Interviewer: The binder, a nanobody, covers a stretch of strands and neighbouring loops on a cupin domain-containing protein, a surface mixing acidic and hydrophobic side chains.

The target is: MTMLRMRRPRARPRRRPRPMDVVVDRITLRPGDSTGWHYHLVPVFAVVLSGTLTRILHDGTVEVSPPGAMFVEAAGRDRVHLGHNPGSEPVVLQIAYALPEGAPLSYEAPAPPLCGPAAEITGVAPGCMTA

The starting binder is: QVQLQESGGGLVQAGGSLRLSCTTSGLSSRIKPVSWFRQAPGEEREFVGAISLIAGLKDYADSVKGRFTISRDNAKNTFYLQMNSLKTEDTAVYYCAASRSSETGNPENYDYWGQGTQVTVSS

Modelled complex:
Amino acid sequence: MTMLRMRRPRARPRRRPRPMDVVVDRITLRPGDSTGWHYHLVPVFAVVLSGTLTRILHDGTVEVSPPGAMFVEAAGRDRVHLGHNPGSEPVVLQIAYALPEGAPLSYEAPAPPLCGPAAEITGVAPGCMTA
Amino acid sequence: QVQLQESGGGLVQAGGSLRLSCTTSGLSSRIKPVSWFRQAPGEEREFVGAISLIAGLKDYADSVKGRFTISRDNAKNTFYLQMNSLKTEDTAVYYCAASRSSETGNPENYDYWGQGTQVTVSS
């Protein structure tokens, strides 16, 4: 015997939001290391604990972040960026972000328009001279 | 559940190129690197290279630097190992592996392994 309640159930139990993984992690870039060109679908919060990080943003802007600097890497498929360590000391970053469970943080991408192809960066200015 | 499956192995002449694929499913945010290892007969597994899933940092064993490149295609859930300028010493079974630890060179730190794909480099 099927009840009307069975055919028209009450408002479905509120589905809990998909769990977000909150990650706090530490990244070390050795002298000459590069992340390559990539983007995120969520913001990434970062603090430079030691060393000096150089980042190239989607529009060719170069940001140099010494120890103690804090920054947020913007989310978006159109926010392709690169981090590298052109110095002689390791760069240590503390990062934090929240992602839906199972989602990747980083997506490899070609260099932004007007930037050269991703390349090993060793003591030379970034390839986005025309931006 | 994390699954890894290698493909693309085969026979190639020295100086040639080959691209291996590692198709993945079930990677969680707790996975830190995906890495390639290789094992020649009678030898221990040897680190080849790694990609950090958080920052995209790549690291390679000295023996393959400049010849091998790791890349990732998230749309296909696939990691690649491009092997150029192959030498007979590169002959091995190649494995992809994933770890919840950020350490990259030690196979004992890897929780998940593929079945391996044979690469044979003839002289």
């Amino acid at each position: 015997m099927t009840m009307l309640r069975m055919r028209r159930p009450r408002a479905r139990p509120r589905r809990r939001p998909r769990p977000m993984d909150v990650v706090v992690d530490r990244i070390t870039l050795r002298p000459g290391d590069s992340t390559g060109w990539h983007y995120h679908l969520v913001p990434v919060f970062a603090v430079v604990l030691s060393g000096t990080l150089t980042r190239i943003l989607h529009d060719g802007t170069v940001e140099v972040s010494p120890p103690g600097a804090m920054f947020v890497e913007a989310a978006g498929r159109d926010r392709v960026h690169l981090g590298h360590n052109p110095g002689s000391e390791p760069v240590v970053l503390q990062i934090a972000y929240a992602l839906p469970e199972g989602a990747p943080l980083s997506y490899e991408a070609p260099a932004p328009p007007l930037c050269g192809p991703a390349a090993e960066i060793t003591g030379v200015a970034p390839g986005c001279m025309t931006a | 559940q994390v699954q890894l499956q290698e493909s693309g192995g085969g026979l190639v002449q020295a100086g040639g190129s080959l691209r291996l694929s590692c198709t993945t499913s079930g990677l969680s945010s707790r996975i830190k690197p995906v890495s390639w290892f290789r094992q020649a007969p009678g030898e221990e597994r040897e680190f080849v290279g790694a990609i950090s899933l958080i920052a995209g940092l790549k690291d390679y064993a000295d023996s393959v630097k400049g010849r091998f490149t790791i890349s990732r295609d998230n749309a296909k859930n696939t990691f690649y190992l491009q092997m150029n300028s192959l030498k007979t010493e590169d002959t091995a079974v190649y494995y992809c592996a994933a770890s919840r630890s950020s350490e990259t060179g030690n196979p004992e730190n890897y929780d998940y392994w593929g079945q391996g794909t044979q690469v044979t480099v003839s002289s």

How should I read its mutants?

Designer: Every structure is modelled, so each binding effect is a prediction, not a measurement. Substitutions are always in the binder, and numbering is sequential, without an antibody scheme.

Interviewer: Binder K32 forms a salt bridge with target D25, L53 grazes target L105 and S106, and L57 rests on target L29 and T35. With K32M/L53M/L57S, would binding remain the same?

Designer: No, it is predicted to decrease. No reliable pose emerges. Losing both charge and hydrophobic bulk may be responsible.

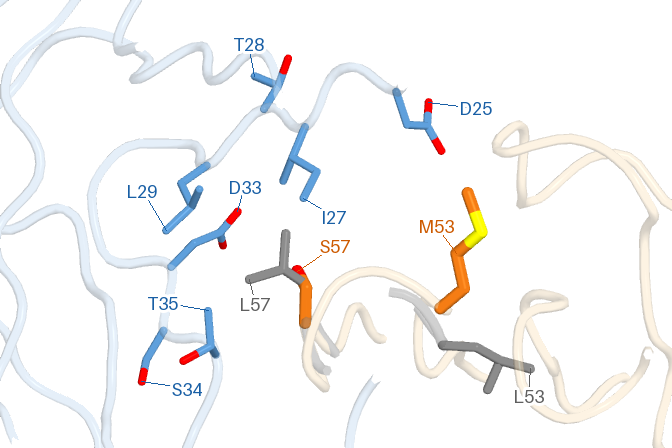
L57S and L53M overlaid on the earlier pose, with old side chains gray, new ones orange, and target residues including I27, L29 and T35 blue. The close-ups each come from a single predicted structure, whose polar contacts are dashed; the description keeps to bonds found in a majority of the models.

Interviewer: Binder A55 lies against target I27. Can you tell me whether K32D/A55K/L57V damages the interface?

Designer: Yes, binding likely suffers. The pose is uncertain; an acid facing target D25 is one suspect among the three changes.

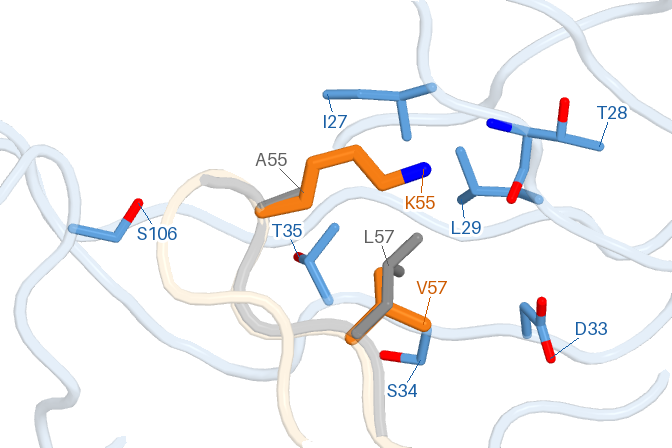
A55K and L57V overlaid on the earlier pose, near target I27, L29 and T35.

Interviewer: Would K32E alone, replacing target D25's partner, disrupt binding?

Designer: Yes, predicted binding weakens, again without a dependable pose. Attraction to D25 probably becomes repulsion.

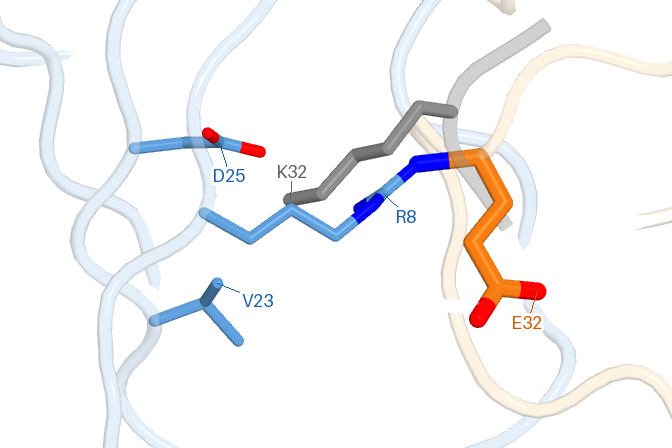
K32E with target V23 and D25.

Interviewer: Does L57I, reshaping the side chain on target L29 and T35, make the binder less effective?

Designer: No, more effective in the model, so it becomes the running best. Isoleucine touches target L29 and D33; its branching may fit this spot better.

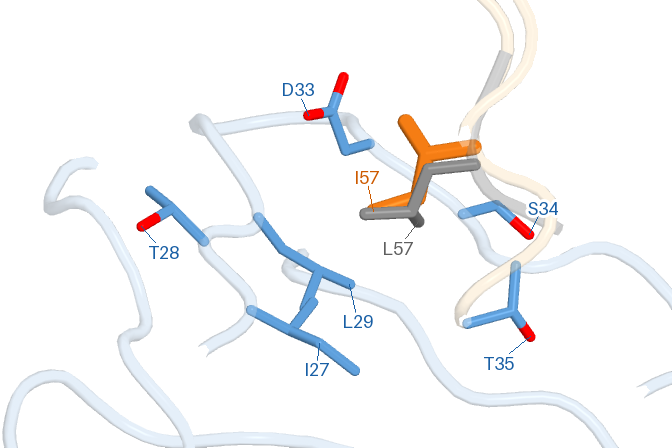
L57I with target L29, D33 and T35.

Interviewer: Binder L27 skims target G102, while I54 contacts target I27 and L105 and makes a backbone hydrogen bond to S106. Does L27T/I54V improve binding?

Designer: No, predicted binding worsens. Threonine still skims G102. Valine meets target I27 and I95 but loses L105 and S106, which may outweigh new bonds to S106 from binder L53 and R72.

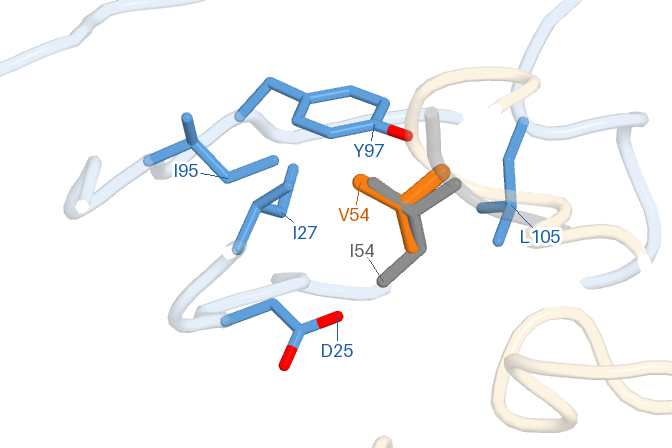
I54V with target I27, I95 and L105.

Interviewer: Binder G56 brushes target S34 and T35. Could you help me understand how G56A affects recognition?

Designer: Predicted recognition suffers greatly, and no trustworthy pose remains. The loop as it stands may need glycine's flexibility, with a methyl group offering nothing in exchange.

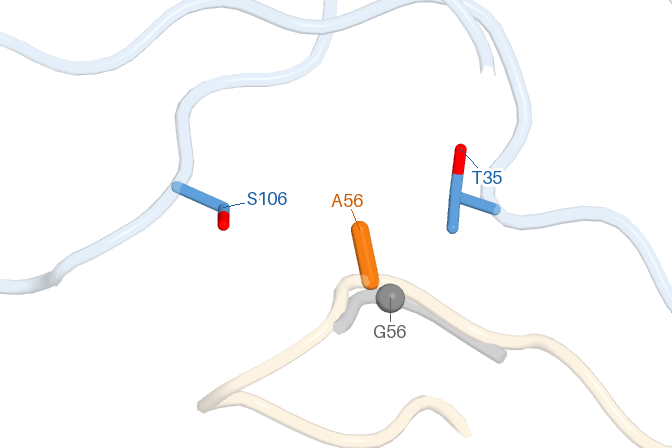
G56A with target T35 and S106.

Interviewer: Binder S102, in CDR3, has no lasting contact. If S102H were the only difference from the running best, would binding stay the same?

Designer: No, it is predicted to increase, and S102H stays. Binder A55 loses target I27, but histidine leans on and hydrogen-bonds to target D25, probably thanks to its longer reach.

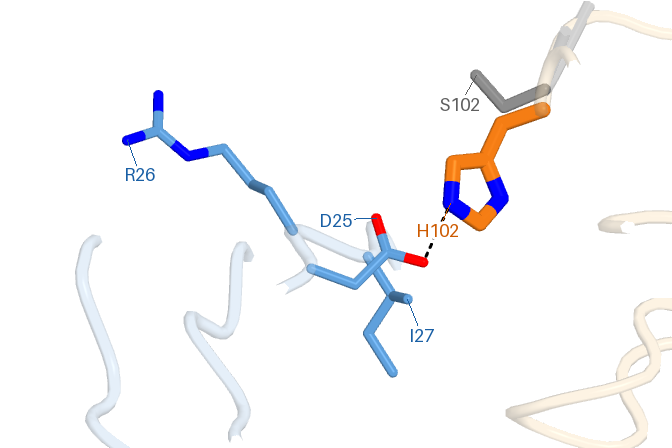
S102H with target D25, R26 and I27.

Interviewer: Back at the glycine beside target S34 and T35, does G56D damage the interface?

Designer: Yes, binding likely suffers badly. Without a reliable pose, I can only suggest lost flexibility or an unwelcome charge near target E108.

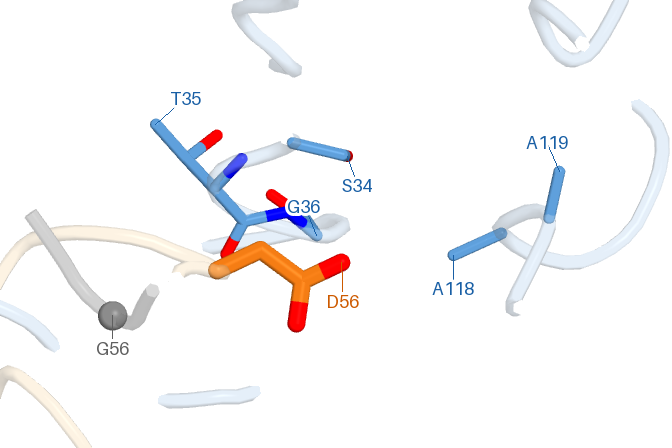
G56D overlaid on the earlier pose, near target S34 and T35.

Interviewer: P33T/I54N/G56N changes that glycine, a CDR1 proline without steady contacts, and the isoleucine against target D25, I27 and L105. Would it disrupt binding?

Designer: No, it enhances predicted binding, and all three carry forward. Binder N54 hydrogen-bonds to target D25 and Y97 while keeping L105 and S106. Binder N56 bonds to target E108 and the T35 backbone, while binder T33 stays uninvolved. Neutral amides plausibly suit these polar partners, though no substitution earns sole credit.

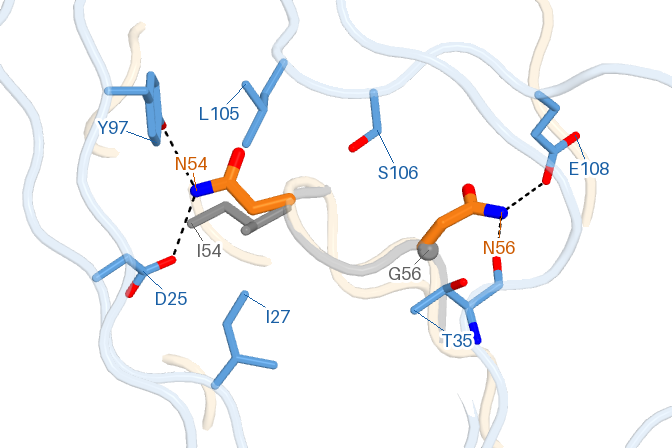
I54N and G56N with target D25, T35, Y97 and E108.

Interviewer: Binder K32 now lies against target D25 as well as pairing with its charge. Does K32I render the binder less effective?

Designer: Yes, far less effective, by prediction. Isoleucine hardly reaches D25, and the missing salt bridge is the likely cost.

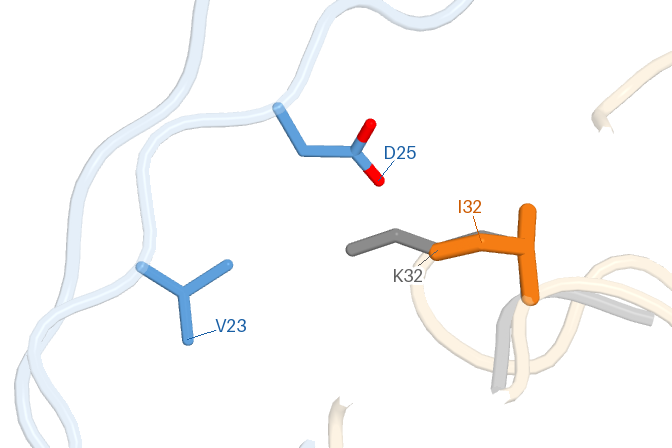
K32I with target V23 and D25.

Interviewer: In CDR1, S29 hydrogen-bonds to target D21. Does S29E improve binding?

Designer: No, modelled binding gets worse. Glutamate touches target V23 but sits near D21 and E101, which probably repel it.

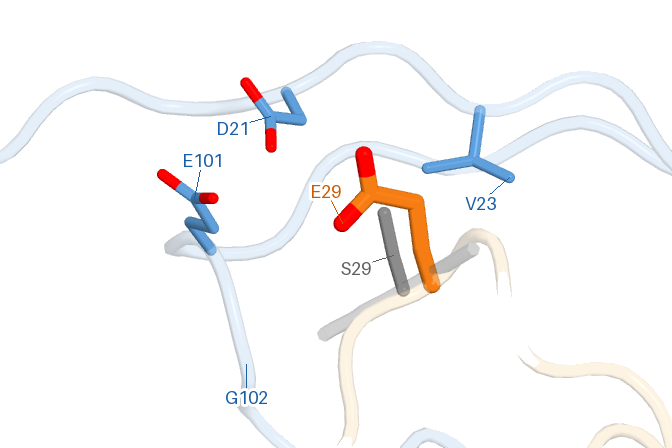
S29E with target D21, V23 and E101.

Interviewer: Binder L53 grazes target S106, N56 bonds to target T35 and E108, and D59 pairs with target R30. I wonder how L53F/N56A/D59E affects recognition.

Designer: Predicted recognition suffers severely. Phenylalanine finds no steady partner, and glutamate keeps the salt bridge. Alanine forfeits both hydrogen bonds, the likeliest cause, though it isn't isolated here.

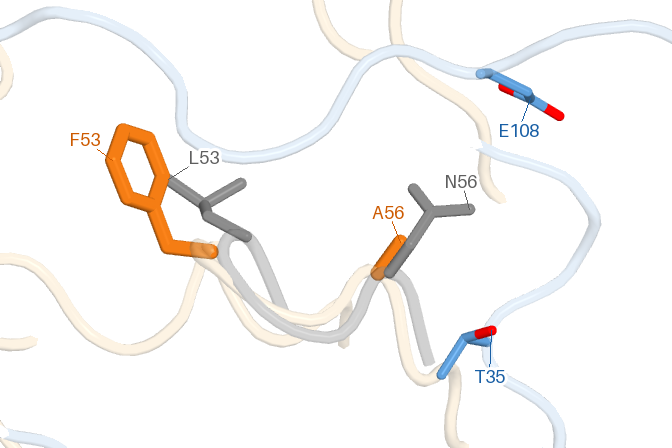
N56A and L53F with target T35 and E108.

Interviewer: Binder N54 bonds to target D25 and Y97, and I57 touches target L29 and D33. Would binding be unchanged by N54F/I57L?

Designer: No, it is predicted to fall sharply. Phenylalanine contacts target I27, V44, I95 and L105, and leucine returns to L29 and T35. Position 54's side-chain hydrogen bonds vanish, as do binder N56's, and hydrophobic contact apparently cannot compensate.

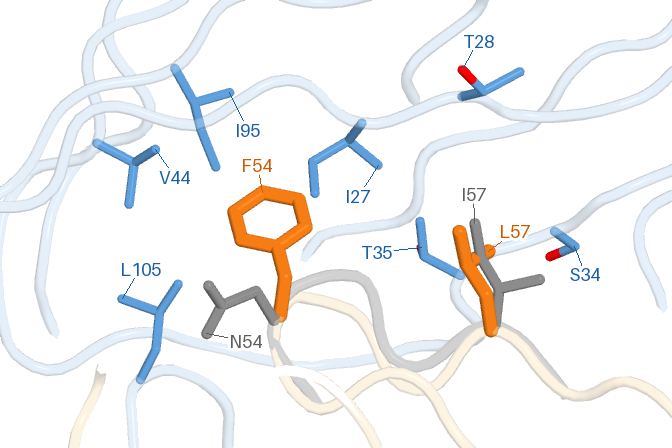
N54F and I57L with target I27, T35, V44 and I95.

Interviewer: Binder S28 skims target G102, and S29 still bonds to target D21. Could you say whether S28T/S29F harms the interface?

Designer: No, it likely benefits binding, and this mutant becomes the running best. Threonine meets target E101. Phenylalanine spreads over target D21, V23, L99, P100 and E101, adding a backbone hydrogen bond to E101. Covering that partly hydrophobic patch probably helps.

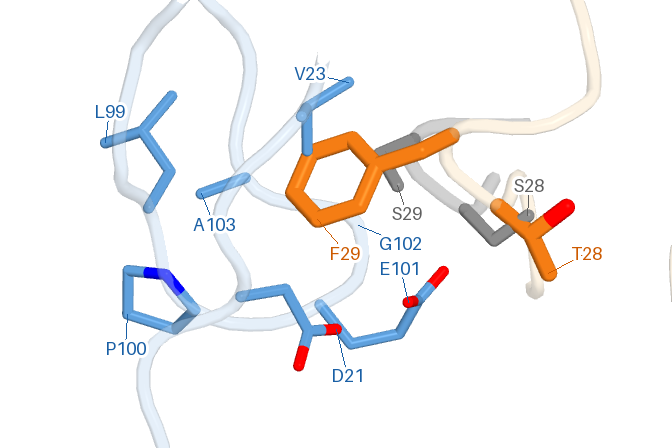
S28T and S29F with target D21, V23, L99, P100 and E101.

Interviewer: Would T28S, reverting the residue on target E101, disrupt binding?

Designer: Yes, predicted binding drops. Serine only brushes target E101 and G102, and binder N54 shifts away from target Y97. Threonine thus seems to contribute in its own right, perhaps through its methyl group.

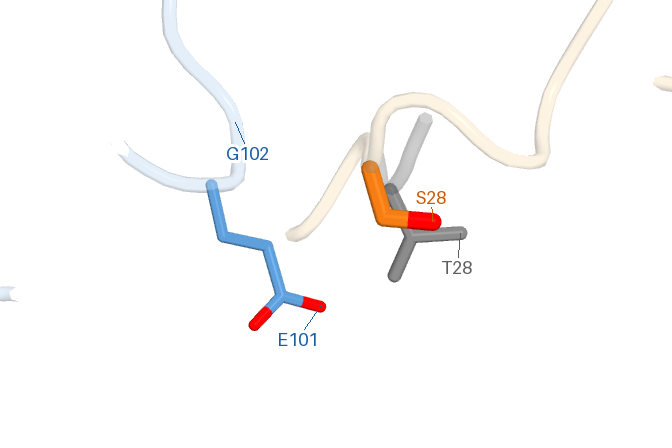
T28S with target E101 and G102.

Interviewer: F29Y/N54L changes the ring on that patch and the amide bonded to target D25 and Y97. Is the binder less effective?

Designer: Yes, much less effective in the model. Tyrosine hydrogen-bonds to target D21 but loses L99, P100 and the bond to E101. Leucine touches D25 and Y97 without hydrogen-bonding to them. Either loss could explain it.

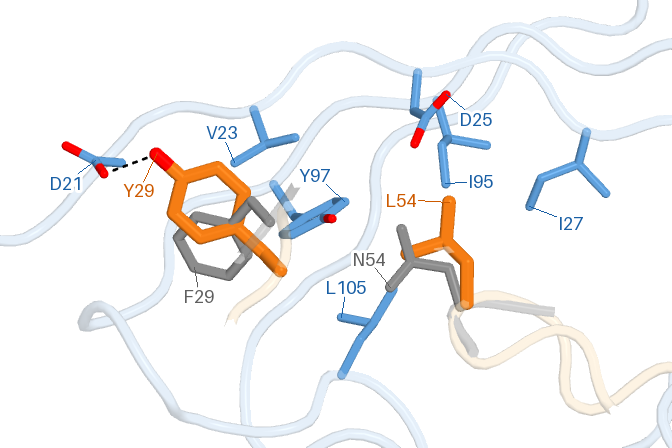
F29Y and N54L with target D21, V23, D25 and Y97.

Interviewer: In CDR2, K58 forms a salt bridge with target E108. Does K58F improve binding?

Designer: No, predicted binding is far worse. The model cannot place the binder reliably, plausibly because that charge pair anchors the loop.

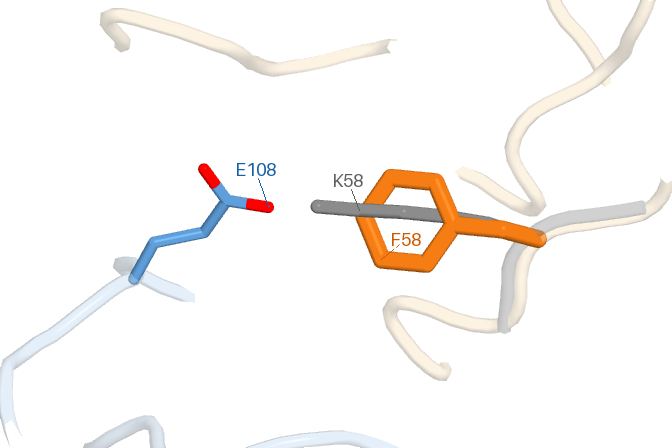
K58F overlaid on the earlier pose, near target E108.

Interviewer: Which design comes out best overall?

Designer: The one carrying S28T/S29F/P33T/I54N/G56N/L57I/S102H. It is predicted to bind far better than the start, with a confidently modelled interface.

Its sequence is: QVQLQESGGGLVQAGGSLRLSCTTSGLTFRIKTVSWFRQAPGEEREFVGAISLNANIKDYADSVKGRFTISRDNAKNTFYLQMNSLKTEDTAVYYCAASRSHETGNPENYDYWGQGTQVTVSS

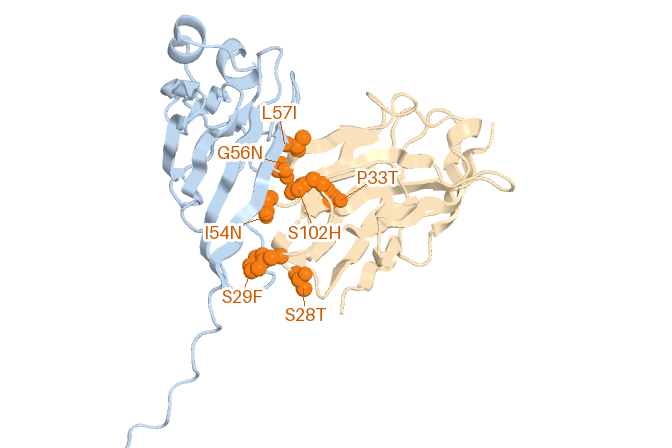
The final complex, target pale blue and binder pale orange, with side chains that differ from the start as orange spheres.

Interviewer: What does this target want from a binder?

Designer: The predictions favor lysines at binder positions 32 and 58, paired with target D25 and E108. Around those acids they favor hydrogen-bonding side chains: histidine at 102 and asparagines at 54 and 56, although the asparagines are only judged alongside other changes.

For packing, they favor threonine at 28, phenylalanine at 29 and isoleucine at 57. Binder A55 rests on target I27, and framework R72 and N74 hold the target loop from P104 to E108, though none of these is varied alone.

They argue against removing either lysine, putting acids at binder positions 29, 32 or 56, placing alanine at 56, or trading the hydrogen bonds at 54 for hydrophobic bulk.